# Reshaping a minibinder for a Mon2/Sec7/BIG1-like protein

The surface covered by the binder was largely helical, with a stretch of greasy side chains bordered by polar ones. It belonged to a Mon2/Sec7/BIG1-like dimerisation and cyclophilin-binding domain-containing protein from Amygdaloideae, and the sequence used may represent just one domain. A 94-residue minibinder laid two helices across it.

Target sequence: MACFAVSLVSVVTELLDNSKQDTVRILGCQTLTNFIYSQTDCTYTHTIESLVHKVCKLARQSGEDQQSLRASSLQCLSAMVVL

Starting binder: NRLKSIKRDIRLLKRLRKLIRSILKFLNKKEKKAKKKGSKKGKKLVKRIKLYKKGFKRNLSKNRYIRRKLSLEAGDEEQVAEVAADAAEDAELN

Modelled complex:
């Protein structure tokens, strides 16, 4: 599982940086959350660190039409913090 | 500009799909090894792997859903057909 961490962080980083579609950003966060839950150790913690700030920024979005994005981002942050 | 953004998202979603599929294939191999052992610890591991696979299969299904919507918006009939073919291929992952 740790062997996929670098590739996943790279793809999710590009999704969060470049996409304007909330549904794409939500999927990125949801996939990362499931990846974190599937790990049995912390070997990818430093690799994931670069995404913490980006996910936090999404969790702080205040638009009324961004509730799903906020929820997914908060869930992803919660997974990251448990590590 | 909108069309460029859609095409970029589709490209990124296809990269994400490939990665999710690779993870699922790895989990299938781990599940097979755990089943061969037949121990109490091996049976527990199989249950955990099945749970992880279910989550990634949901991510994969949503990936195809988003790609289909974006492809229809872009009027890209070839990409719509590719999503349908991907659905059949992804179903074979168990």
């Amino acid at each position: 599982m740790a062997c996929f961490a670098v590739s996943l962080v790279s793809v999710v980083t590009e999704l969060l940086d470049n996409s304007k579609q909330d549904t794409v950003r939500i999927l990125g966060c949801q996939t990362l959350t499931n990846f974190i839950y599937s790990q049995t150790d912390c070997t990818y913690t430093h690799t994931i660190e670069s995404l913490v700030h980006k996910v936090c920024k999404l969790a702080r979005q205040s638009g009324e039409d961004q509730q799903s994005l906020r929820a997914s981002s908060l869930q992803c942050l919660s997974a990251m913090v448990v590590l | 500009n909108r069309l460029k953004s859609i095409k970029r998202d589709i490209r990124l979603l296809k990269r994400l799909r490939k990665l999710i599929r690779s993870i699922l294939k790895f989990l299938n191999k781990k599940e097979k090894k755990a089943k061969k052992k037949g121990s109490k610890k091996g049976k527990k591991l199989v249950k955990r792997i099945k749970l992880y696979k279910k989550g990634f299969k949901r991510n994969l299904s949503k990936n195809r859903y988003i790609r289909r919507k974006l492809s229809l918006e872009a009027g890209d009939e070839e990409q719509v057909a590719e999503v349908a073919a991907d659905a059949a291929e992804d179903a074979e992952l168990n």

All structures and effects came from comparing computed models, and none was measured. Each mutant was built on the template, meaning the best design up to that point. Replacements always refer to the binder.

## 1. Arg2→Asn, Arg15→Met and Lys62→Thr

These replacements probably left the binder holding the target just as tightly, according to the prediction. In the first helix, Met15 kept arginine's contact with target Val11 but, being uncharged, lost the salt bridge to Glu14. In the second, Thr62 stayed against target Leu27 without lysine's hydrogen bond to Gln30. Asn2 lost a faint contact with target Gln21. Neither the salt bridge nor the hydrogen bond seemed essential, and the template was retained.

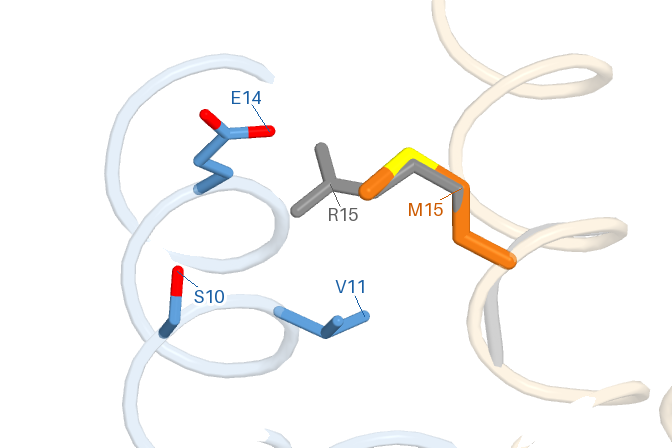
Arg15→Met beside target Ser10, Val11 and Glu14, with the old side chain gray, the new one orange and target residues blue. Each close-up shows one of several predicted models, with close polar atoms joined by dashes; the discussion ignores those that don't recur across predictions.

## 2. Tyr52→Lys and Ile66→Glu

Next to the template, this mutant was predicted to bind equally well. Ile66, in the second helix, had rested on target Thr23, Val24 and Leu27. Glutamate kept Val24, lost Leu27 and hydrogen-bonded to Thr23, perhaps offsetting the lost nonpolar contact. On the same helix, Lys52 touched target Ser38 as tyrosine had and added a bond to its backbone. Neither was kept.

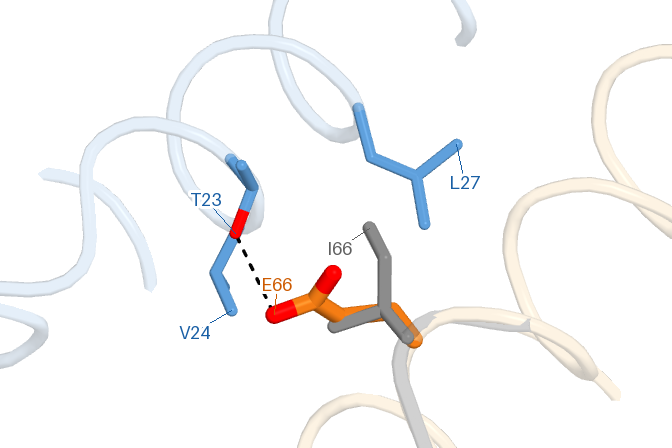
Ile66→Glu with target Thr23, Val24 and Leu27.

## 3. Phe56→Met and Lys62→Ser

This mutant was classed as affinity-preserving in the model. Phe56, in the second helix, had covered target Asn34, Phe35 and Ser38, and flexible, nonpolar methionine still reached the first two. Ser62 lost the bond to target Gln30 and only grazed Leu27, again suggesting that lysine was dispensable. The template stood.

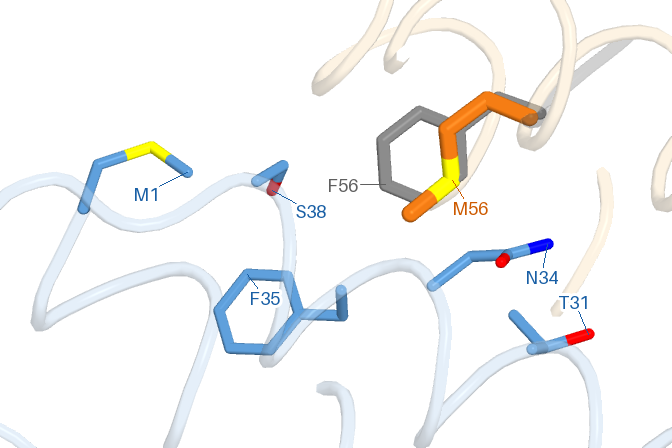
Phe56→Met with target Met1, Thr31, Asn34, Phe35 and Ser38.

## 4. Ile20→Tyr and Asn59→His

With these replacements, the predicted interaction was essentially unaffected. Tyr20, in the first helix, added a hydrogen bond to isoleucine's contact with target Thr31. Asn59, in the second, had touched Thr31 and bonded to target Asn34. Histidine spread over both, plus Leu27 and Gln30, and bonded to the Gln30 backbone instead. Binder Gly55 lost its backbone bond to Asn34, so gains and losses may have cancelled. Neither replacement was adopted.

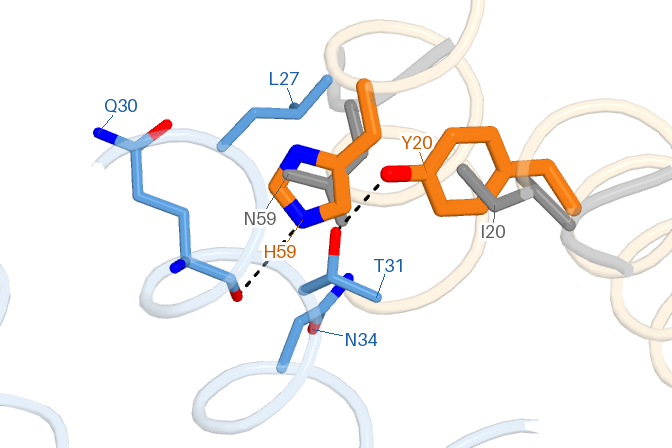
Asn59→His and Ile20→Tyr with target Leu27, Gln30, Thr31 and Asn34.

## 5. Leu12→Ala, Phe56→Ile and Asn63→Lys

Predicted affinity showed a steep decline from the template. Ala12, in the first helix, kept leucine's contact with target Glu14 but no longer reached Leu15. Branched Ile56 lost target Phe35 and merely brushed Asn34 and Ser38. Lys63 lay against target Leu27, as asparagine had, while binder Asn59 switched its hydrogen bond from Asn34 to Thr31. Losing nonpolar contacts on both helices plausibly caused the drop, though no single replacement could be blamed. All were discarded.

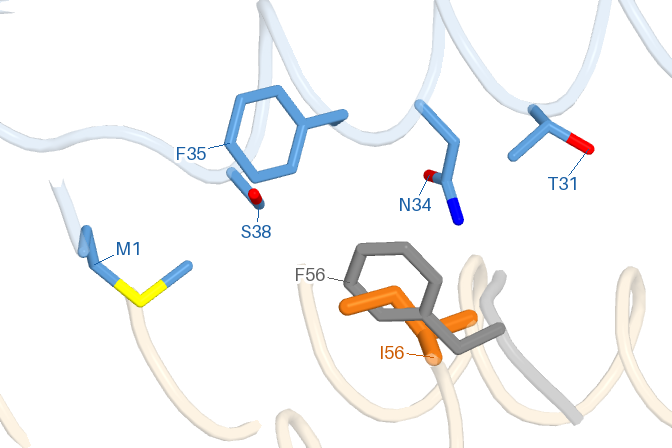
Phe56→Ile with target Met1, Thr31, Asn34, Phe35 and Ser38.

## 6. Phe26→Leu and Ile66→Leu

This pair was likely a wash for modelled binding. Leu26, in the first helix, took over phenylalanine's contacts with target Met1 and Phe4, and Leu66 reproduced isoleucine's with Thr23, Val24 and Leu27. Both sites apparently accepted a different hydrophobic shape. The template was unchanged.

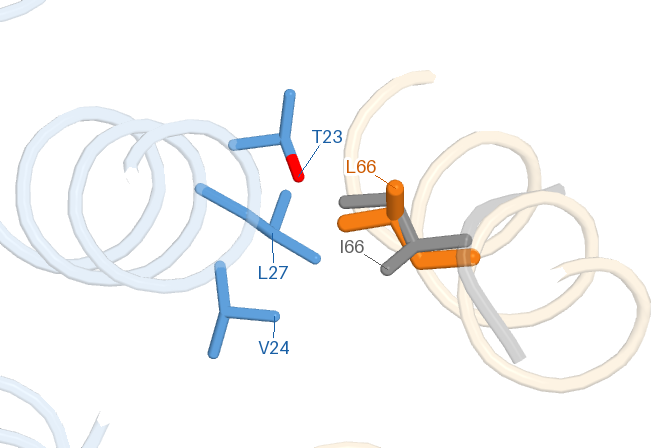
Ile66→Leu with target Thr23, Val24 and Leu27.

## 7. Ile23→Pro, Tyr52→Trp and Ser71→Ala

These replacements probably loosened the binder's predicted grip. Ile23 had met target Met1, Phe4 and Phe35, and proline lost Phe35. Proline also lacks the backbone hydrogen that a helix needs, and nearby binder Leu19 and Phe26 both slipped off Phe4, suggesting a disturbed first helix. Trp52 kept tyrosine's contact with target Ser38, reached Thr40 and bonded to the Tyr37 backbone. Position 71 had no lasting target contact in either form. The mutant was set aside.

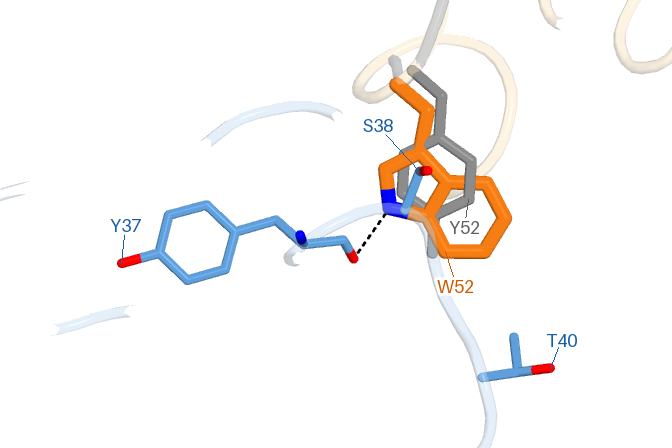
Tyr52→Trp with target Tyr37, Ser38 and Thr40.

## 8. Arg2→Tyr and Phe26→His

Compared with the template, this mutant was expected to bind about as well. Tyr2 turned arginine's glancing contact with target Gln21 into a hydrogen bond. His26 sat against target Met1 and Phe4 as phenylalanine had, so a more polar ring seemed acceptable there. Neither was carried forward.

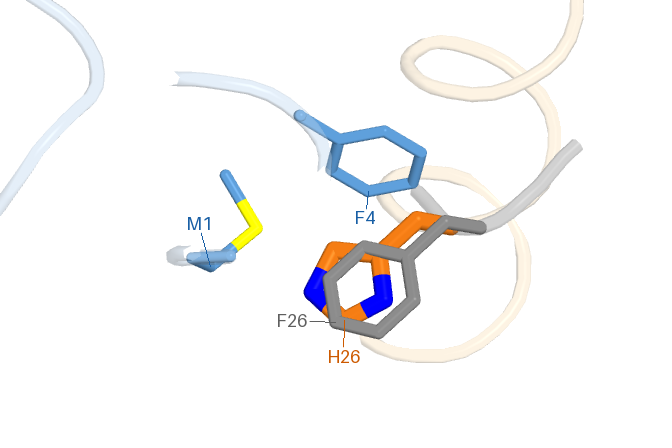
Phe26→His with target Met1 and Phe4.

## 9. Asp9→Asn, Leu19→Asp and Tyr52→His

The prediction marked this mutant as affinity-preserving. Leu19, in the first helix, had touched target Phe4, Ser7 and Leu8. Aspartate gave up Phe4 but hydrogen-bonded to Ser7, hinting that a large hydrophobic residue was unnecessary. Asn9 kept aspartate's bond to target Ser19 while losing Val24, and His52 touched target Tyr37 as well as Ser38. The template remained.

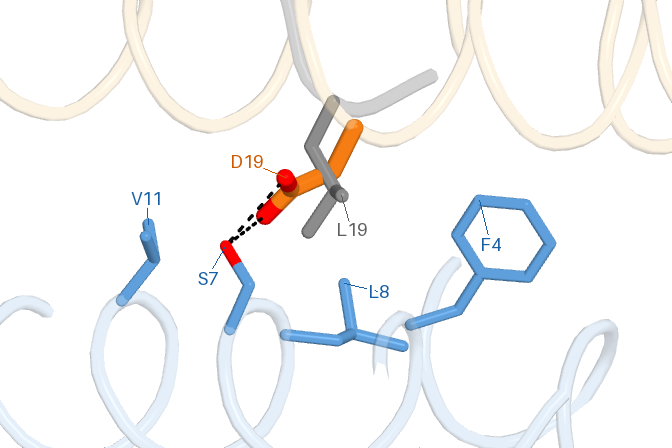
Leu19→Asp with target Phe4, Ser7, Leu8 and Val11.

## 10. Leu19→Phe, Tyr52→Arg and Phe56→Met

In this mutant, the computed interaction was disfavoured. Phe19 kept target Phe4 and Leu8, left Ser7 and extended to Thr31 and Phe35. Arg52 added contact with target Tyr37, including a backbone bond, while Met56 again lost Ser38. Met56 had been tolerated in mutant 3, which cast suspicion on the other two or on the combination. The bulky ring may have crowded the interface, but the contacts did not establish that. Nothing was kept.

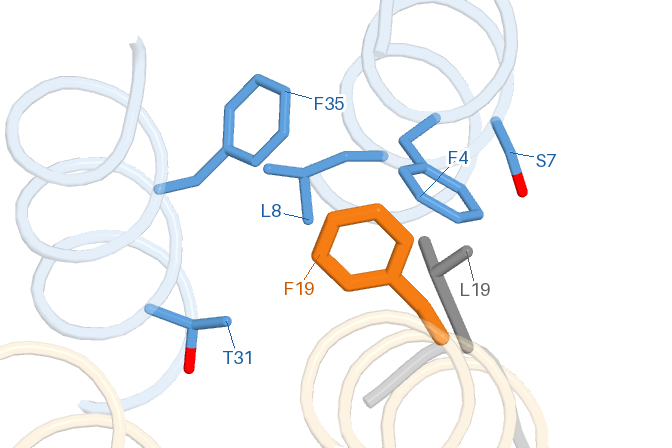
Leu19→Phe with target Phe4, Ser7, Leu8, Thr31 and Phe35.

## 11. Tyr52→Trp and Lys62→Gly

Predicted affinity showed an improvement over the template. Where tyrosine had touched only target Ser38, tryptophan spanned Tyr37, Ser38 and Thr40 and hydrogen-bonded to the Tyr37 backbone. An indole suits such a site because it combines a broad face with a hydrogen-bond donor. Gly62 lost the bond to target Gln30 and most contact with Leu27, and binder Leu16 shifted from Leu27 to Thr31.

Tryptophan was the plausible contributor, but it was never tested alone and had not rescued mutant 7. Both replacements entered the new template.

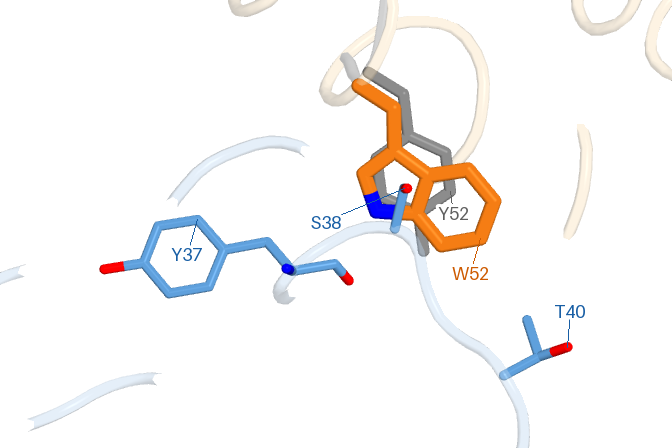
Tyr52→Trp with target Tyr37, Ser38 and Thr40.

## 12. Leu16→Ser and Asn59→His

This pair was likely a setback for modelled binding. Leu16, in the first helix, had bridged target Val11 and Thr31, whereas small, polar serine only skimmed Val11 and Leu15. His59 touched target Leu27 and Thr31 and bonded to Thr31 instead of Asn34. Since histidine had been tolerated in mutant 4, albeit in different company, losing leucine was the likelier cause. Both were dropped.

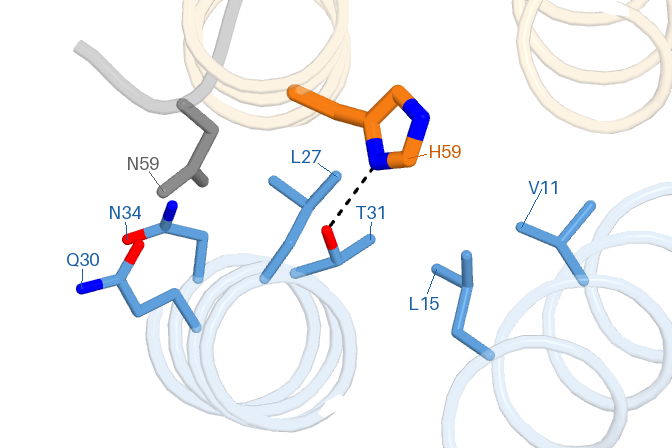
Asn59→His with target Val11, Leu15, Leu27, Gln30, Thr31 and Asn34.

## 13. Leu16→Met, Leu19→Asn and Asn63→Phe

By prediction, these replacements probably left the binder attached less tightly. Met16 kept target Val11 but turned from Thr31 toward Leu8 and Val12. Asn19 lost target Phe4 and bonded to Ser7 and the Leu8 backbone. Phe63 simply maintained the contact with target Leu27. Together with mutant 12, this hinted that leucine's shape mattered at position 16, although the effects could not be separated. The template stayed.

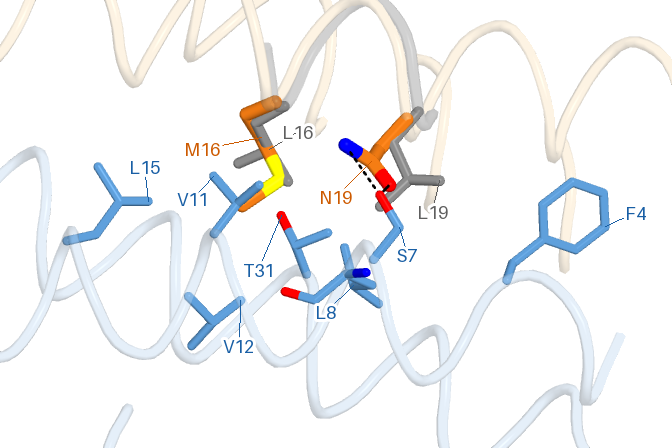
Leu16→Met and Leu19→Asn with target Phe4, Ser7, Leu8, Val11, Val12, Leu15 and Thr31.

## 14. Phe26→Tyr and Asn63→Val

Beside the template, this mutant was computed to bind equally well. Tyr26 preserved the contacts with target Met1 and Phe4, and Val63 the one with Leu27. Neither the added hydroxyl nor the greasier side chain found a new partner, and neither was retained.

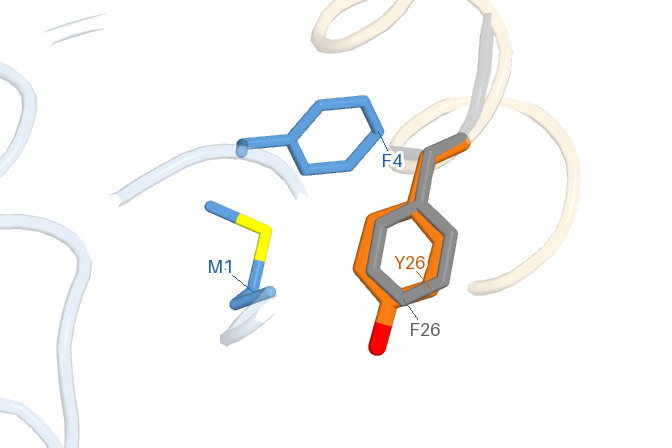
Phe26→Tyr with target Met1 and Phe4.

## 15. Arg15→His, Ile23→His and Phe56→Gln

The model classed this mutant as affinity-lowering. His15 kept target Val11 but lost the Glu14 salt bridge. His23 held Phe4 and Phe35, lost Met1 and bonded to Ser38. In this template Phe56 had touched target Met1, Asn34, Phe35 and Ser38. Glutamine stayed against Asn34 alone, bonding to it and to the Thr31 backbone. Because the salt bridge had seemed expendable earlier, placing polar groups around Met1 and Phe35 was the likelier problem. All three were rejected.

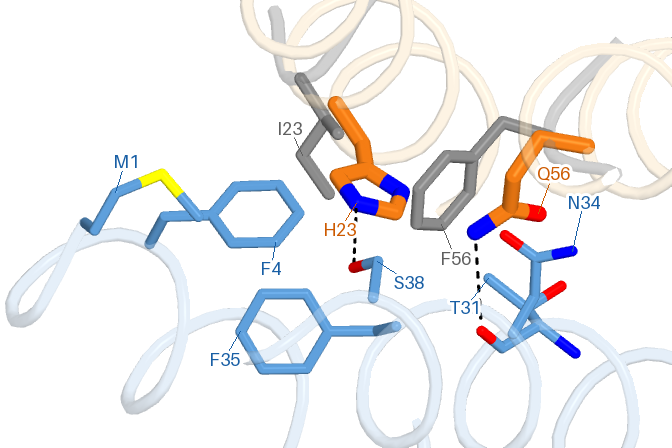
Phe56→Gln and Ile23→His with target Met1, Phe4, Thr31, Asn34, Phe35 and Ser38.

## 16. Leu19→Ala, Ser22→Gly and Gly42→Ala

With these replacements, the predicted interaction was favoured. Ala19 kept target Ser7 and Leu8 but released Phe4. Gly22 retained only a trace of serine's contact with Phe4, and binder Ile23 and Phe26 lost that residue too. Position 42, in the second helix, made no stable target contact before or after.

The contacts did not explain the gain. Smaller side chains may have eased the fit near Phe4, or alanine, a better helix former than glycine, may have steadied the second helix. All three joined the template.

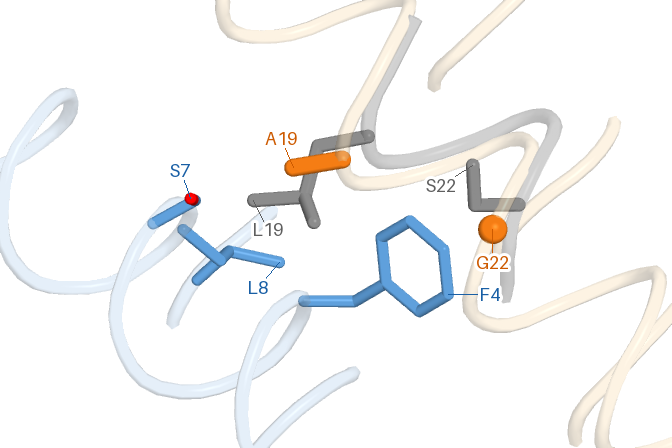
Leu19→Ala and Ser22→Gly with target Phe4, Ser7 and Leu8.

## 17. Arg2→His, Arg8→Asn and Asp9→Pro

Predicted affinity showed no real departure from the template. His2 lost arginine's faint contact with target Gln21, and Asn8 no longer reached Asn18. Pro9 gave up aspartate's bond to Ser19 and only brushed Ser19, Gln21 and Val24. This early part of the first helix apparently contributed little. The template was kept.

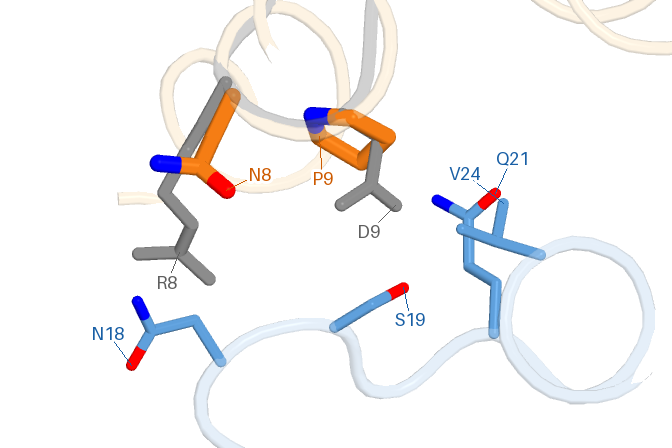
Asp9→Pro and Arg8→Asn with target Asn18, Ser19, Gln21 and Val24.

## What the predictions favoured

The best design was mutant 16, which carried Leu19→Ala, Ser22→Gly, Gly42→Ala, Tyr52→Trp and Lys62→Gly. Its interface was modelled with confidence, and it was predicted to bind better than the starting design.

Final binder: NRLKSIKRDIRLLKRLRKAIRGILKFLNKKEKKAKKKGSKKAKKLVKRIKLWKKGFKRNLSGNRYIRRKLSLEAGDEEQVAEVAADAAEDAELN

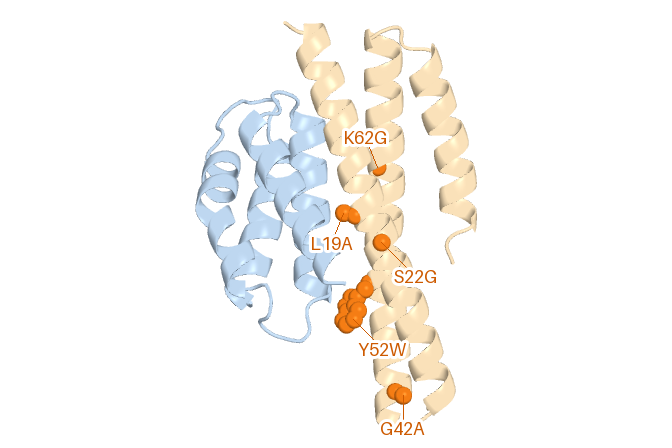
The final complex, with the target pale blue, the binder pale orange and side chains that differ from the start as orange spheres.

Because replacements always came in groups, each preference remained an inference. The predictions favoured a nonpolar core, with binder Leu12 against target Leu15, Leu16 between Val11 and Thr31, Ile23 against Met1 and Phe35, and Phe56, or possibly methionine, over Asn34 and Phe35. Beside that core, they favoured tryptophan at position 52, reaching target Tyr37, Ser38 and Thr40, and small residues at 19 and 22. Binder Gly55 and Asn59 supplied hydrogen bonds to target Asn34, though one mutant fared as well without them.

Binder positions 2, 8, 9, 15, 26, 62 and 66 appeared permissive, and extra hydrogen bonds were no guarantee of stronger predicted binding. The changes to avoid, on this evidence, were shrinking Leu12, replacing Leu16, putting phenylalanine at 19, proline or histidine at 23, and isoleucine or glutamine at 56.